# Mutating a nanobody against a virus tail fibre assembly protein

The target was the virus tail fibre assembly protein, lambda gpK, from Humidesulfovibrio mexicanus.

Target sequence: MYARIIDGRVAERTEKMPALGETECALIVEVDADVQVGWLWTPEGCVAPTAPPAPDPNAAIDAEILALEATVTQRRLREALLTDEGKTWLAEVEARIAALRTARA

Starting nanobody, numbered sequentially: QVQLVESGGGLVQAGGSLRLSCAASRSIEGISLMGWYRQAPGKQRELVADILRSGVGIYADSVKGRFTIARDNAKNTAYLQMNSLKPEDTAVYYCNAVQTENDGEMLWGQGTQVTVSS

In silico complex, binder last:
Amino acid sequence: MYARIIDGRVAERTEKMPALGETECALIVEVDADVQVGWLWTPEGCVAPTAPPAPDPNAAIDAEILALEATVTQRRLREALLTDEGKTWLAEVEARIAALRTARA
Amino acid sequence: QVQLVESGGGLVQAGGSLRLSCAASRSIEGISLMGWYRQAPGKQRELVADILRSGVGIYADSVKGRFTIARDNAKNTAYLQMNSLKPEDTAVYYCNAVQTENDGEMLWGQGTQVTVSS
């Protein structure tokens, strides 16, 4: 198994040694069969990345929680204390934040 | 002023399907969430599904795998596909939208009845 290394990572895998262009500054190394695209390469071998290359599946949820929390201003809190409409609004915002938190993986 | 207009409710036999639509009457630039709540008689209103601006959908446990929410941002419309309906899904379904960029203002649809007969 061979891997093409670009920017310190496994960029592609192949069973045959790939041909290189004369101007290509690519590192081709023989690797174990379990090495995957995106793994880090070092002189000692390939290392599976810790989670940073994968998108965080929760990022959109967390951004929305933050946006909702930002709507709970001092004015909104005072309205919740003083009016039925404000209480209802706050309860619904809190319910959505809770649902988003529960939906996180 | 933005209004939500719901459609697609009705009577269906258990195991059947319905598709609810919720269209905003005007462009809604600040809407971060669109979704559906439901309220059965004598119960509190509960979240059924939400869809984020990004297209990520979230679902109540009771509807996961049966309901699918989708959002057409160009039309400011949300759709709730309800499959494998059960009598316990009987409720008034309310569309809701949150305008986080407009001080968190919430918009509610008029409600549409969904009745699932056994």
């Amino acid at each position: 198994m061979y891997a093409r290394i670009i920017d310190g990572r496994v960029a592609e895998r192949t069973e045959k040694m790939p041909a290189l262009g004369e101007t290509e500054c690519a590192l081709i190394v023989e690797v174990d069969a379990d090495v995957q695209v995106g793994w880090l390469w070092t002189p000692e071998g390939c290392v599976a990345p810790t989670a940073p290359p994968a998108p965080d599946p929760n990022a959109a949820i967390d951004a929305e929680i933050l946006a909702l929390e930002a709507t709970v201003t001092q004015r909104r809190l005072r309205e919740a204390l003083l009016t039925d409409e404000g209480k209802t609004w706050l309860a619904e915002v809190e319910a959505r934040i809770a649902a988003l938190r529960t939906a996180r993986a | 002023q933005v209004q939500l207009v719901e459609s697609g409710g009705g009577l269906v036999q258990a195991g059947g399907s319905l598709r609810l639509s919720c269209a905003a009457s005007r462009s809604i630039e600040g809407i971060s969430l669109m979704g559906w709540y439901r309220q059965a008689p004598g119960k509190q209103r509960e979240l059924v599904a939400d869809i984020l601006r990004s297209g990520v959908g979230i679902y109540a446990d009771s509807v996961k795998g049966r309901f699918t929410i989708a959002r057409d941002n160009a039309k400011n419309t949300a759709y709730l596909q309800m499959n494998s309906l059960k009598p316990e899904d009987t409720a008034v379904y309310y569309c809701n939208a949150v305008q986080t960029e407009n001080d968190g203002e919430m918009l509610w649809g008029q409600g549409t009845q969904v009745t699932v007969s056994s």

All structures and binding effects were predicted by computation, and none was measured in an experiment.

## Step 1: G35N+D50Y+G104N

G35N+D50Y+G104N ranked far worse than the starting design. The mutations enlarged Gly35 in CDR1, beside target Arg96, and removed the CDR2 carboxylate that paired with that arginine. They also replaced Gly104 in CDR3, which had made a backbone hydrogen bond with target Trp89. No reliable complex emerged to show which change mattered.

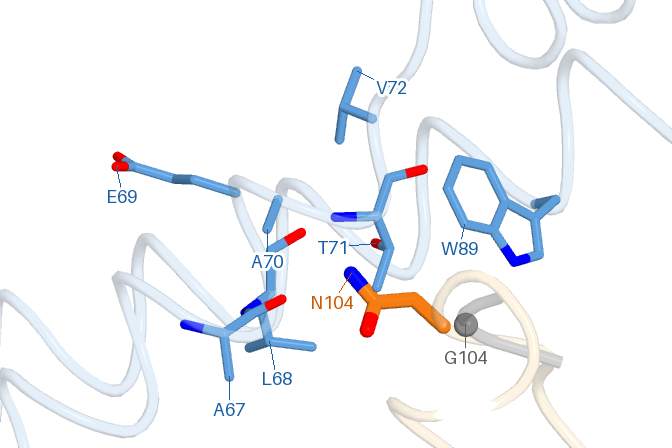
G104N overlaid on the earlier pose, with the old residue gray, the new side chain orange and target residues, including Thr71 and Trp89, blue. Throughout, dashed lines are the polar contacts of just the one model drawn; some don't hold up in repeat predictions, and the text doesn't count them.

## Step 2: D50E+L52E+I58W

D50E+L52E+I58W, all in CDR2, was predicted to bind far worse. Leu52 had rested against target Ala60, Ile61 and Glu64, and Ile58 against target Leu100 and Ala103. The new placement was uncertain, but Glu52 may have repelled target Glu64, while the bulky tryptophan or the longer acid facing target Arg96 may have fitted poorly.

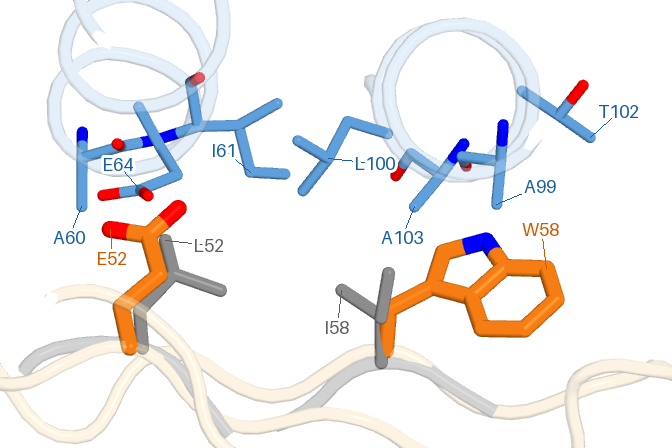
L52E and I58W overlaid on the earlier pose, near target Glu64 and Leu100.

## Step 3: L52P+S54L+G104D

L52P+S54L+G104D was computed to be highly unfavorable. Ser54 in CDR2 had only grazed target Ala60, whereas Leu52 and Gly104 had made firmer contacts. Proline restricts the backbone and aspartate lacks glycine's freedom, so either loop could have been distorted, though no dependable structure confirmed this.

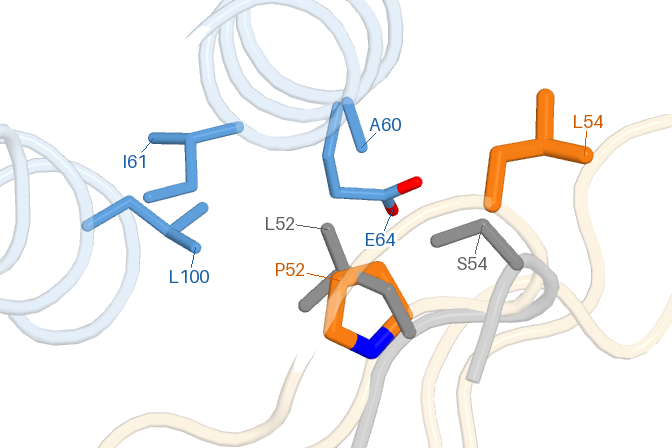
L52P and S54L superimposed on the earlier pose, beside target Ala60, Ile61 and Glu64.

## Step 4: L33F+G104A

With L33F+G104A, the nanobody ranked worse. Leu33 in CDR1 had lain against target Glu64 and Arg96, where a rigid ring may have been too large. Even alanine's methyl group might have disturbed the backbone bond to target Trp89, but the variant's contacts remained unresolved.

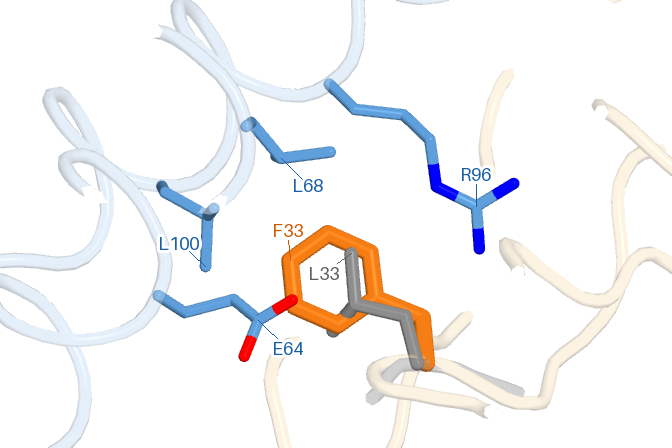
L33F overlaid on the earlier pose, among target Glu64, Leu68 and Arg96.

## Step 5: T100S+G104R

Predicted binding worsened with T100S+G104R. Thr100 in CDR3 had touched target Ala67, Leu68 and Thr71, and serine offered that patch less nonpolar surface. Arginine put a long, charged side chain on the loop near target Trp89. Either could have contributed, and the variant could not be placed reliably.

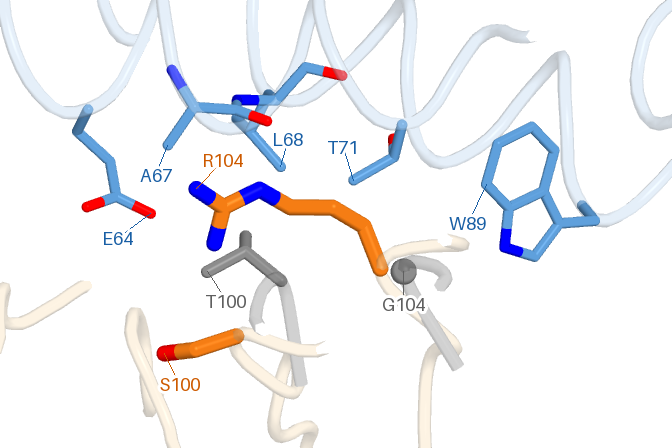
T100S and G104R laid onto the earlier pose, with target Leu68, Thr71 and Trp89.

## Step 6: L33F+V98G+G104R

L33F+V98G+G104R ranked far worse. Two previously tried mutations were joined by the removal of a CDR3 side chain, Val98, that had leaned on target Arg96. This may have left a gap beside the arginine, although the modelled complex was too uncertain to show one.

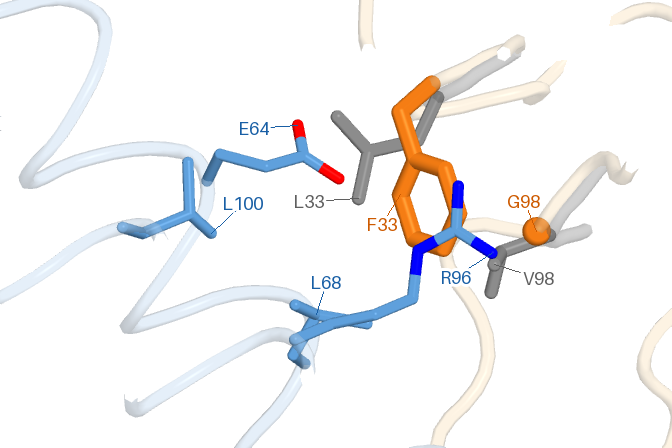
L33F and V98G overlaid on the earlier pose, near target Leu68 and Arg96.

## Step 7: L33W+D50Q+M106Y

L33W+D50Q+M106Y was computed to be strongly unfavorable. Neutral glutamine could not reproduce Asp50's salt bridge with target Arg96. Large rings also replaced Leu33 and the flexible Met106, which had fitted against target Glu92 and Val93 from CDR3. Without a trustworthy structure, lost charge and crowding both remained plausible.

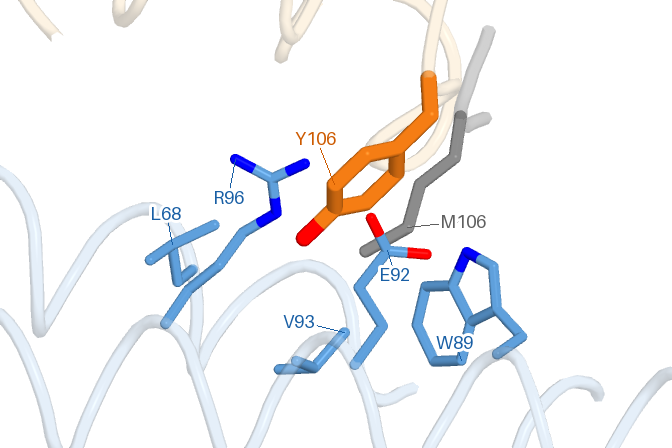
M106Y with target Trp89, Glu92 and Val93.

## Step 8: S32H+G104M

The S32H+G104M variant was predicted to bind much worse. Ser32 in CDR1 had hydrogen-bonded to target Glu64, a geometry that histidine might not have matched. Methionine again replaced the glycine beside target Trp89, and no clear binding arrangement was found.

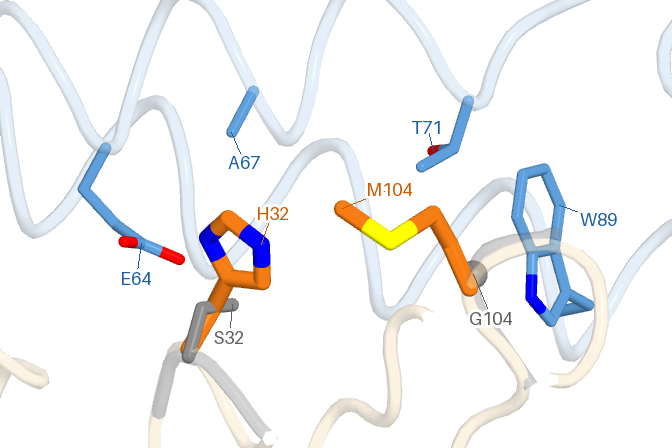
S32H and G104M superimposed on the earlier pose, with target Glu64 and Trp89.

## Step 9: S32K+T100F+G104E

S32K+T100F+G104E ranked far below the current lead. In principle, lysine could have paired with target Glu64, and phenylalanine could have covered the patch around target Leu68. That made the loss of Gly104 a reasonable suspect, but it was not isolated and the new contacts were unknown.

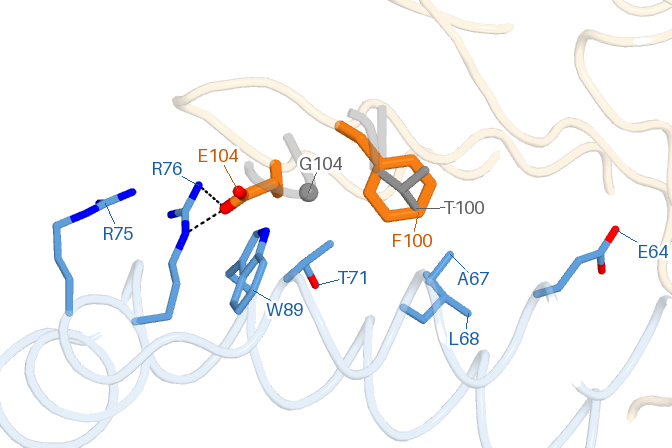
T100F and G104E near target Leu68, Thr71, Arg76 and Trp89.

## Step 10: L52E+S54D

L52E+S54D was computed to be unfavorable. It exchanged leucine's nonpolar contact with target Ala60 and Ile61 for added negative charge on CDR2. Repulsion from target Glu64 was a plausible cause, though the nanobody's position was poorly defined.

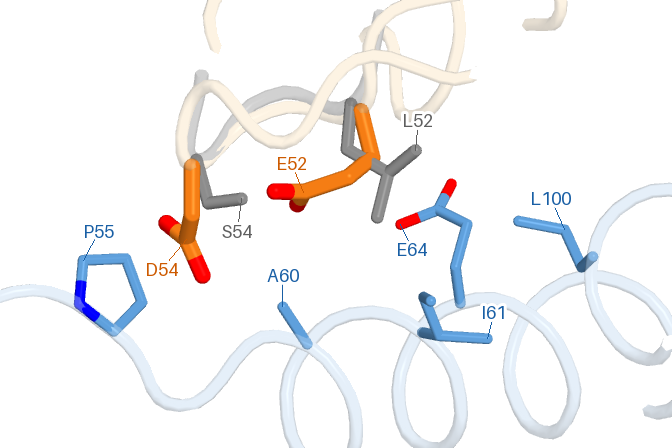
L52E and S54D beside target Ala60, Ile61 and Glu64.

## Step 11: D50Y+G104I

Much weaker binding was predicted for D50Y+G104I, so the starting design remained the current lead. As in step 1, both the acid facing target Arg96 and the glycine beside target Trp89 were replaced, and no convincing complex formed. Here the decline occurred with the nanobody's Gly35 intact.

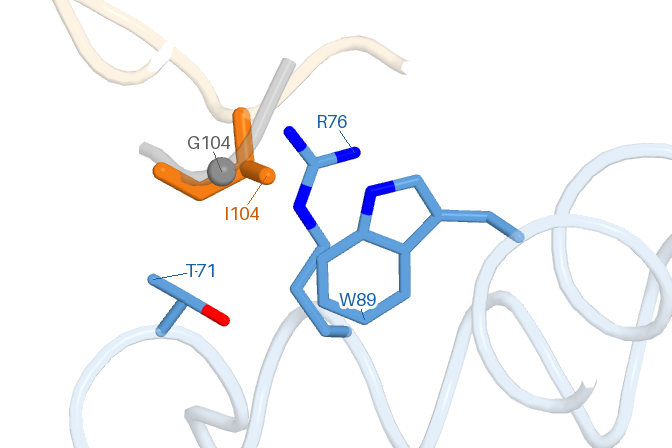
G104I with target Thr71, Arg76 and Trp89.

## Step 12: V56I+T100Y

V56I+T100Y ranked far better and became the current lead. In CDR2, Val56 had only brushed target Ala60, whereas the longer Ile56 settled against target Pro57. In CDR3, Tyr100 kept threonine's contacts with target Ala67, Leu68 and Thr71, and also lay against target Glu64 and hydrogen-bonded to it. A ring with a polar tip appeared to suit this largely nonpolar patch bordered by an acid.

The framework gained contacts too: Tyr37 met target Glu92 and hydrogen-bonded to its backbone, and Leu47 reached target Ala95. Neither mutation could be credited separately, and both were carried forward.

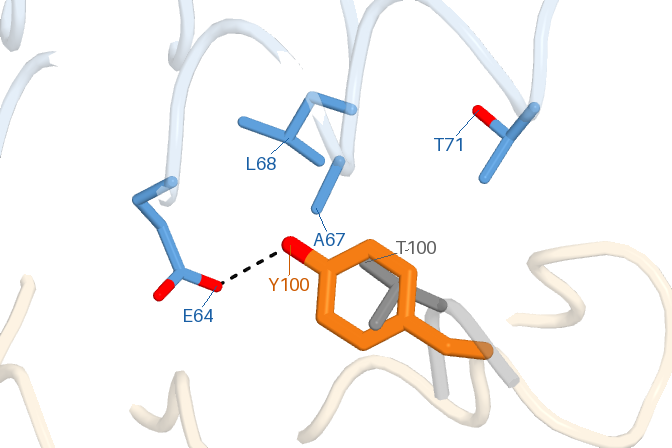
T100Y with target Glu64, Ala67, Leu68 and Thr71.

## Step 13: L52Y+I58T

Added to the new lead, L52Y+I58T was predicted to bind worse. Tyr52 reached target Leu68 and Leu100 but left Ala60. The smaller, polar Thr58 kept target Ala99 and Leu100 while losing Ile61 and Ala103.

Nearby, Ser54 gained a hydrogen bond to target Glu64, but Ser32 and Leu33 lost their contacts with it, and Tyr37 lost its bond to the target Glu92 backbone. The gains apparently did not repay these losses.

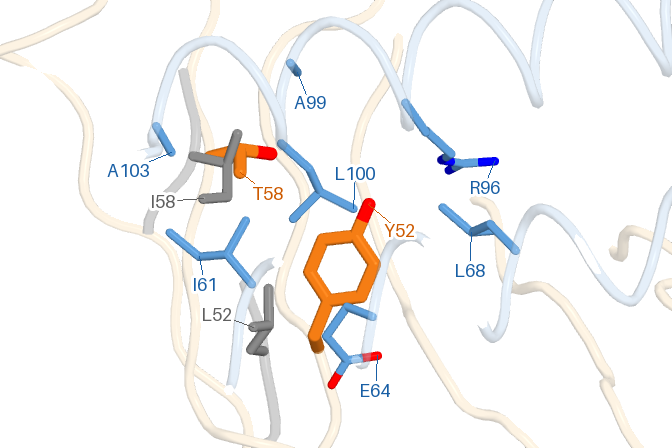
L52Y and I58T among target Glu64, Leu68, Ala99 and Leu100.

## Step 14: S32R+I58V+V98I

S32R+I58V+V98I was computed to be favorable, and all three mutations entered the current lead. Arg32 replaced serine's hydrogen bond with a salt bridge to target Glu64 and also rested against it. Val58 gave up target Ile61 but retained Ala99, Leu100 and Ala103. Ile98 touched target Leu68 and Arg96, as valine had in the preceding lead. The new charge pair was the most visible gain, although its contribution was not isolated.

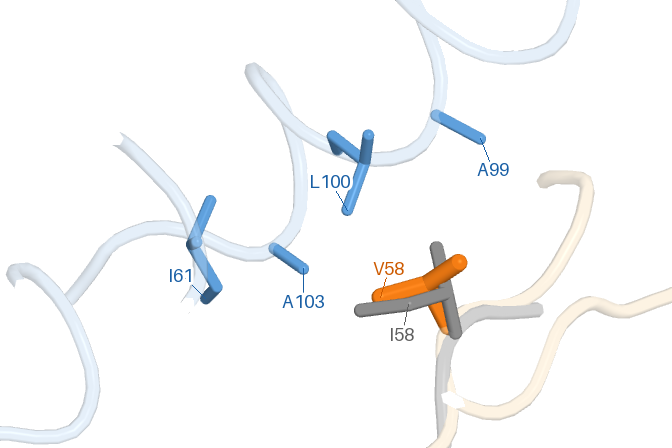
I58V with target Ile61, Ala99, Leu100 and Ala103.

## Step 15: N96V+D103I

N96V+D103I ranked far worse than the updated lead. In CDR3, Asn96 had hydrogen-bonded to target Arg96, while Asp103 had formed a salt bridge with target Arg75 and a backbone hydrogen bond with target Arg76. Hydrocarbon side chains could supply neither side-chain interaction, which may explain why no reliable complex was obtained.

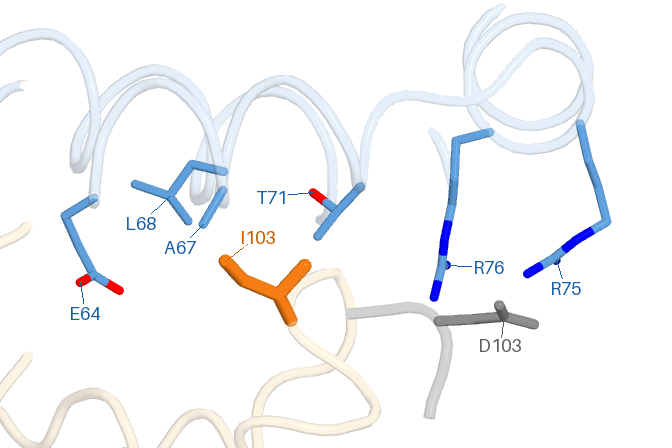
D103I overlaid on the earlier pose, near target Arg75 and Arg76.

## Step 16: S54V+Y100H

S54V+Y100H ranked about the same and was not carried forward. Val54, like serine, made only glancing contact with target Ala60. His100 preserved the hydrogen bond to target Glu64 and the contacts with target Ala67 and Thr71, though not Leu68. This suggested that another hydrogen-bonding ring could stand in for tyrosine.

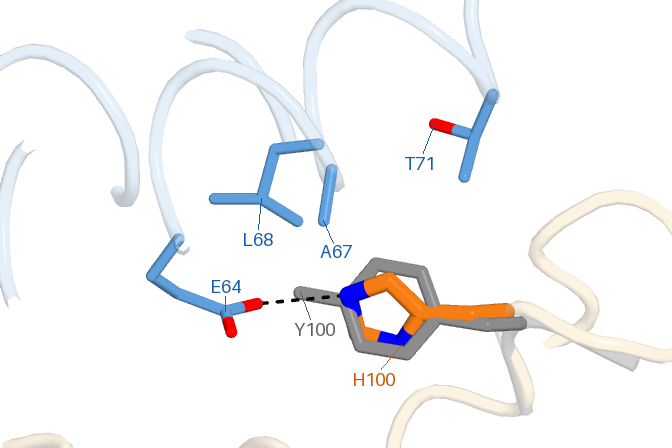
Y100H beside target Glu64, Ala67, Leu68 and Thr71.

## Step 17: R32N+L52Y+D103G

Predicted binding fell sharply with R32N+L52Y+D103G. Asn32 lost the salt bridge to target Glu64 and found no lasting partner. Gly103 kept the backbone bond with target Arg76 but could not pair with target Arg75. Tyr52 made the same contacts as in step 13, and target Glu64 again gained nanobody Ser54 while losing Leu33. Contacts with target Pro57 and Ala95 also disappeared, probably compounding the loss of the charge pairs.

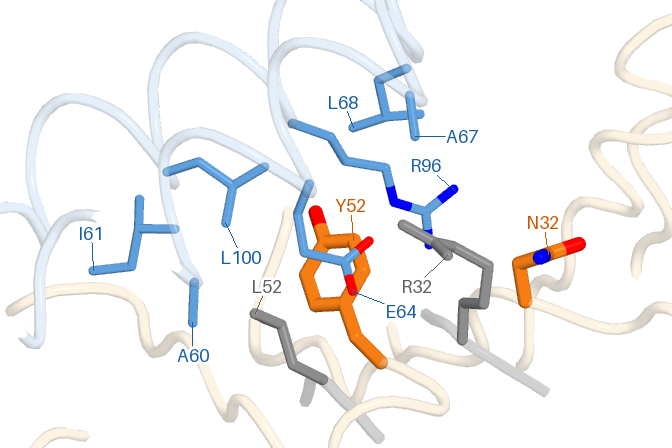
R32N and L52Y near target Glu64, Leu68 and Leu100.

## Step 18: G35I+N96I+D103E

G35I+N96I+D103E was computed to be very unfavorable. The isoleucines added bulk beside target Arg96 and removed its hydrogen-bonding partner, nanobody Asn96. Glu103 kept the charge that had paired with target Arg75, but on a longer side chain. The structure was too uncertain to separate these effects.

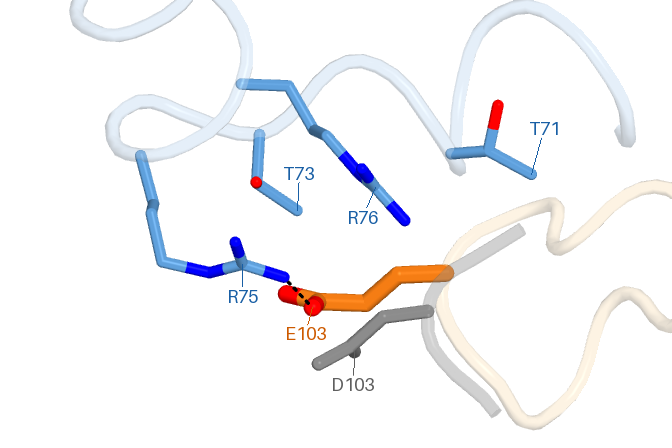
D103E with target Thr71, Thr73, Arg75 and Arg76.

## Step 19: V58P+Y100F+E105P

V58P+Y100F+E105P ranked far worse. Phenylalanine lacked the hydroxyl for bonding to target Glu64, and replacing Glu105 in CDR3 removed a salt bridge with target Arg76. Prolines there and at position 58, which faced target Leu100, may also have strained the backbone. The resulting contacts could not be established.

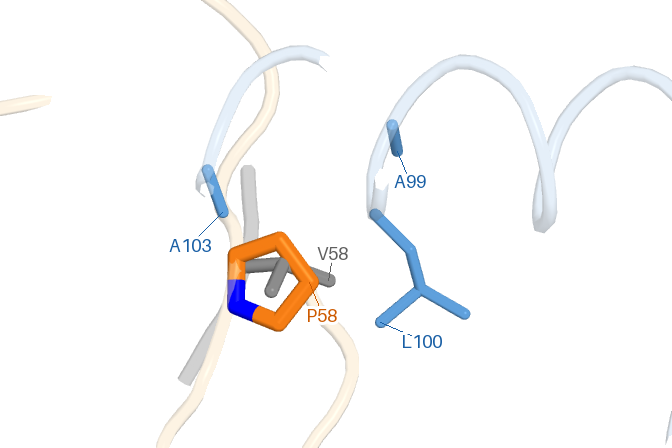
V58P beside target Ala99, Leu100 and Ala103.

## The resulting design

The best design came from step 14 and carried S32R+V56I+I58V+V98I+T100Y. It ranked far better than the starting nanobody, and its interface was predicted with confidence.

Final sequence: QVQLVESGGGLVQAGGSLRLSCAASRSIEGIRLMGWYRQAPGKQRELVADILRSGIGVYADSVKGRFTIARDNAKNTAYLQMNSLKPEDTAVYYCNAIQYENDGEMLWGQGTQVTVSS

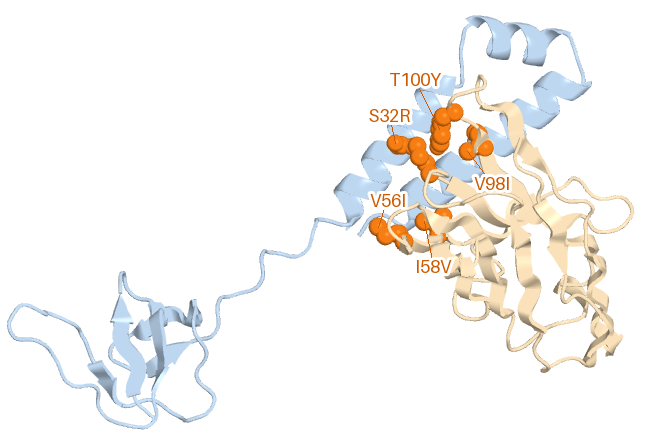
The final complex, with the target pale blue, the nanobody pale orange and the side chains that differ from the start as orange spheres.

## What the predictions favored against this target

The predictions favored a nanobody that surrounded two charged residues on the target's helices. Target Glu64 was met by a positive side chain, Arg32, and a hydrogen-bonding ring, Tyr100, for which histidine appeared an acceptable substitute. Target Arg96 was met by acidic Asp50 and polar Asn96, with Leu33, Ile98 and framework Tyr37 and Leu47 lying along it.

Aliphatic side chains at nanobody positions 52, 56 and 58 covered target Pro57, Ala60, Ala99, Leu100 and Ala103. In CDR3, the acids Asp103 and Glu105 complemented target Arg75 and Arg76, while Gly104 and Met106 fitted beside target Trp89. Framework Arg45 paired with target Glu92.

The predictions argued against replacing nanobody Gly104 or Asp50, since every variant that did so ranked worse. Also disfavored were combinations that put aromatics at position 33, glutamate, proline or tyrosine at 52, or hydrophobic residues at 96, or that removed the CDR3 acids. Because mutations always came in groups, these preferences were inferences. Overall, the favored designs kept the existing charge pairs and the CDR3 glycine, made small aliphatic adjustments and added polar contacts with target Glu64.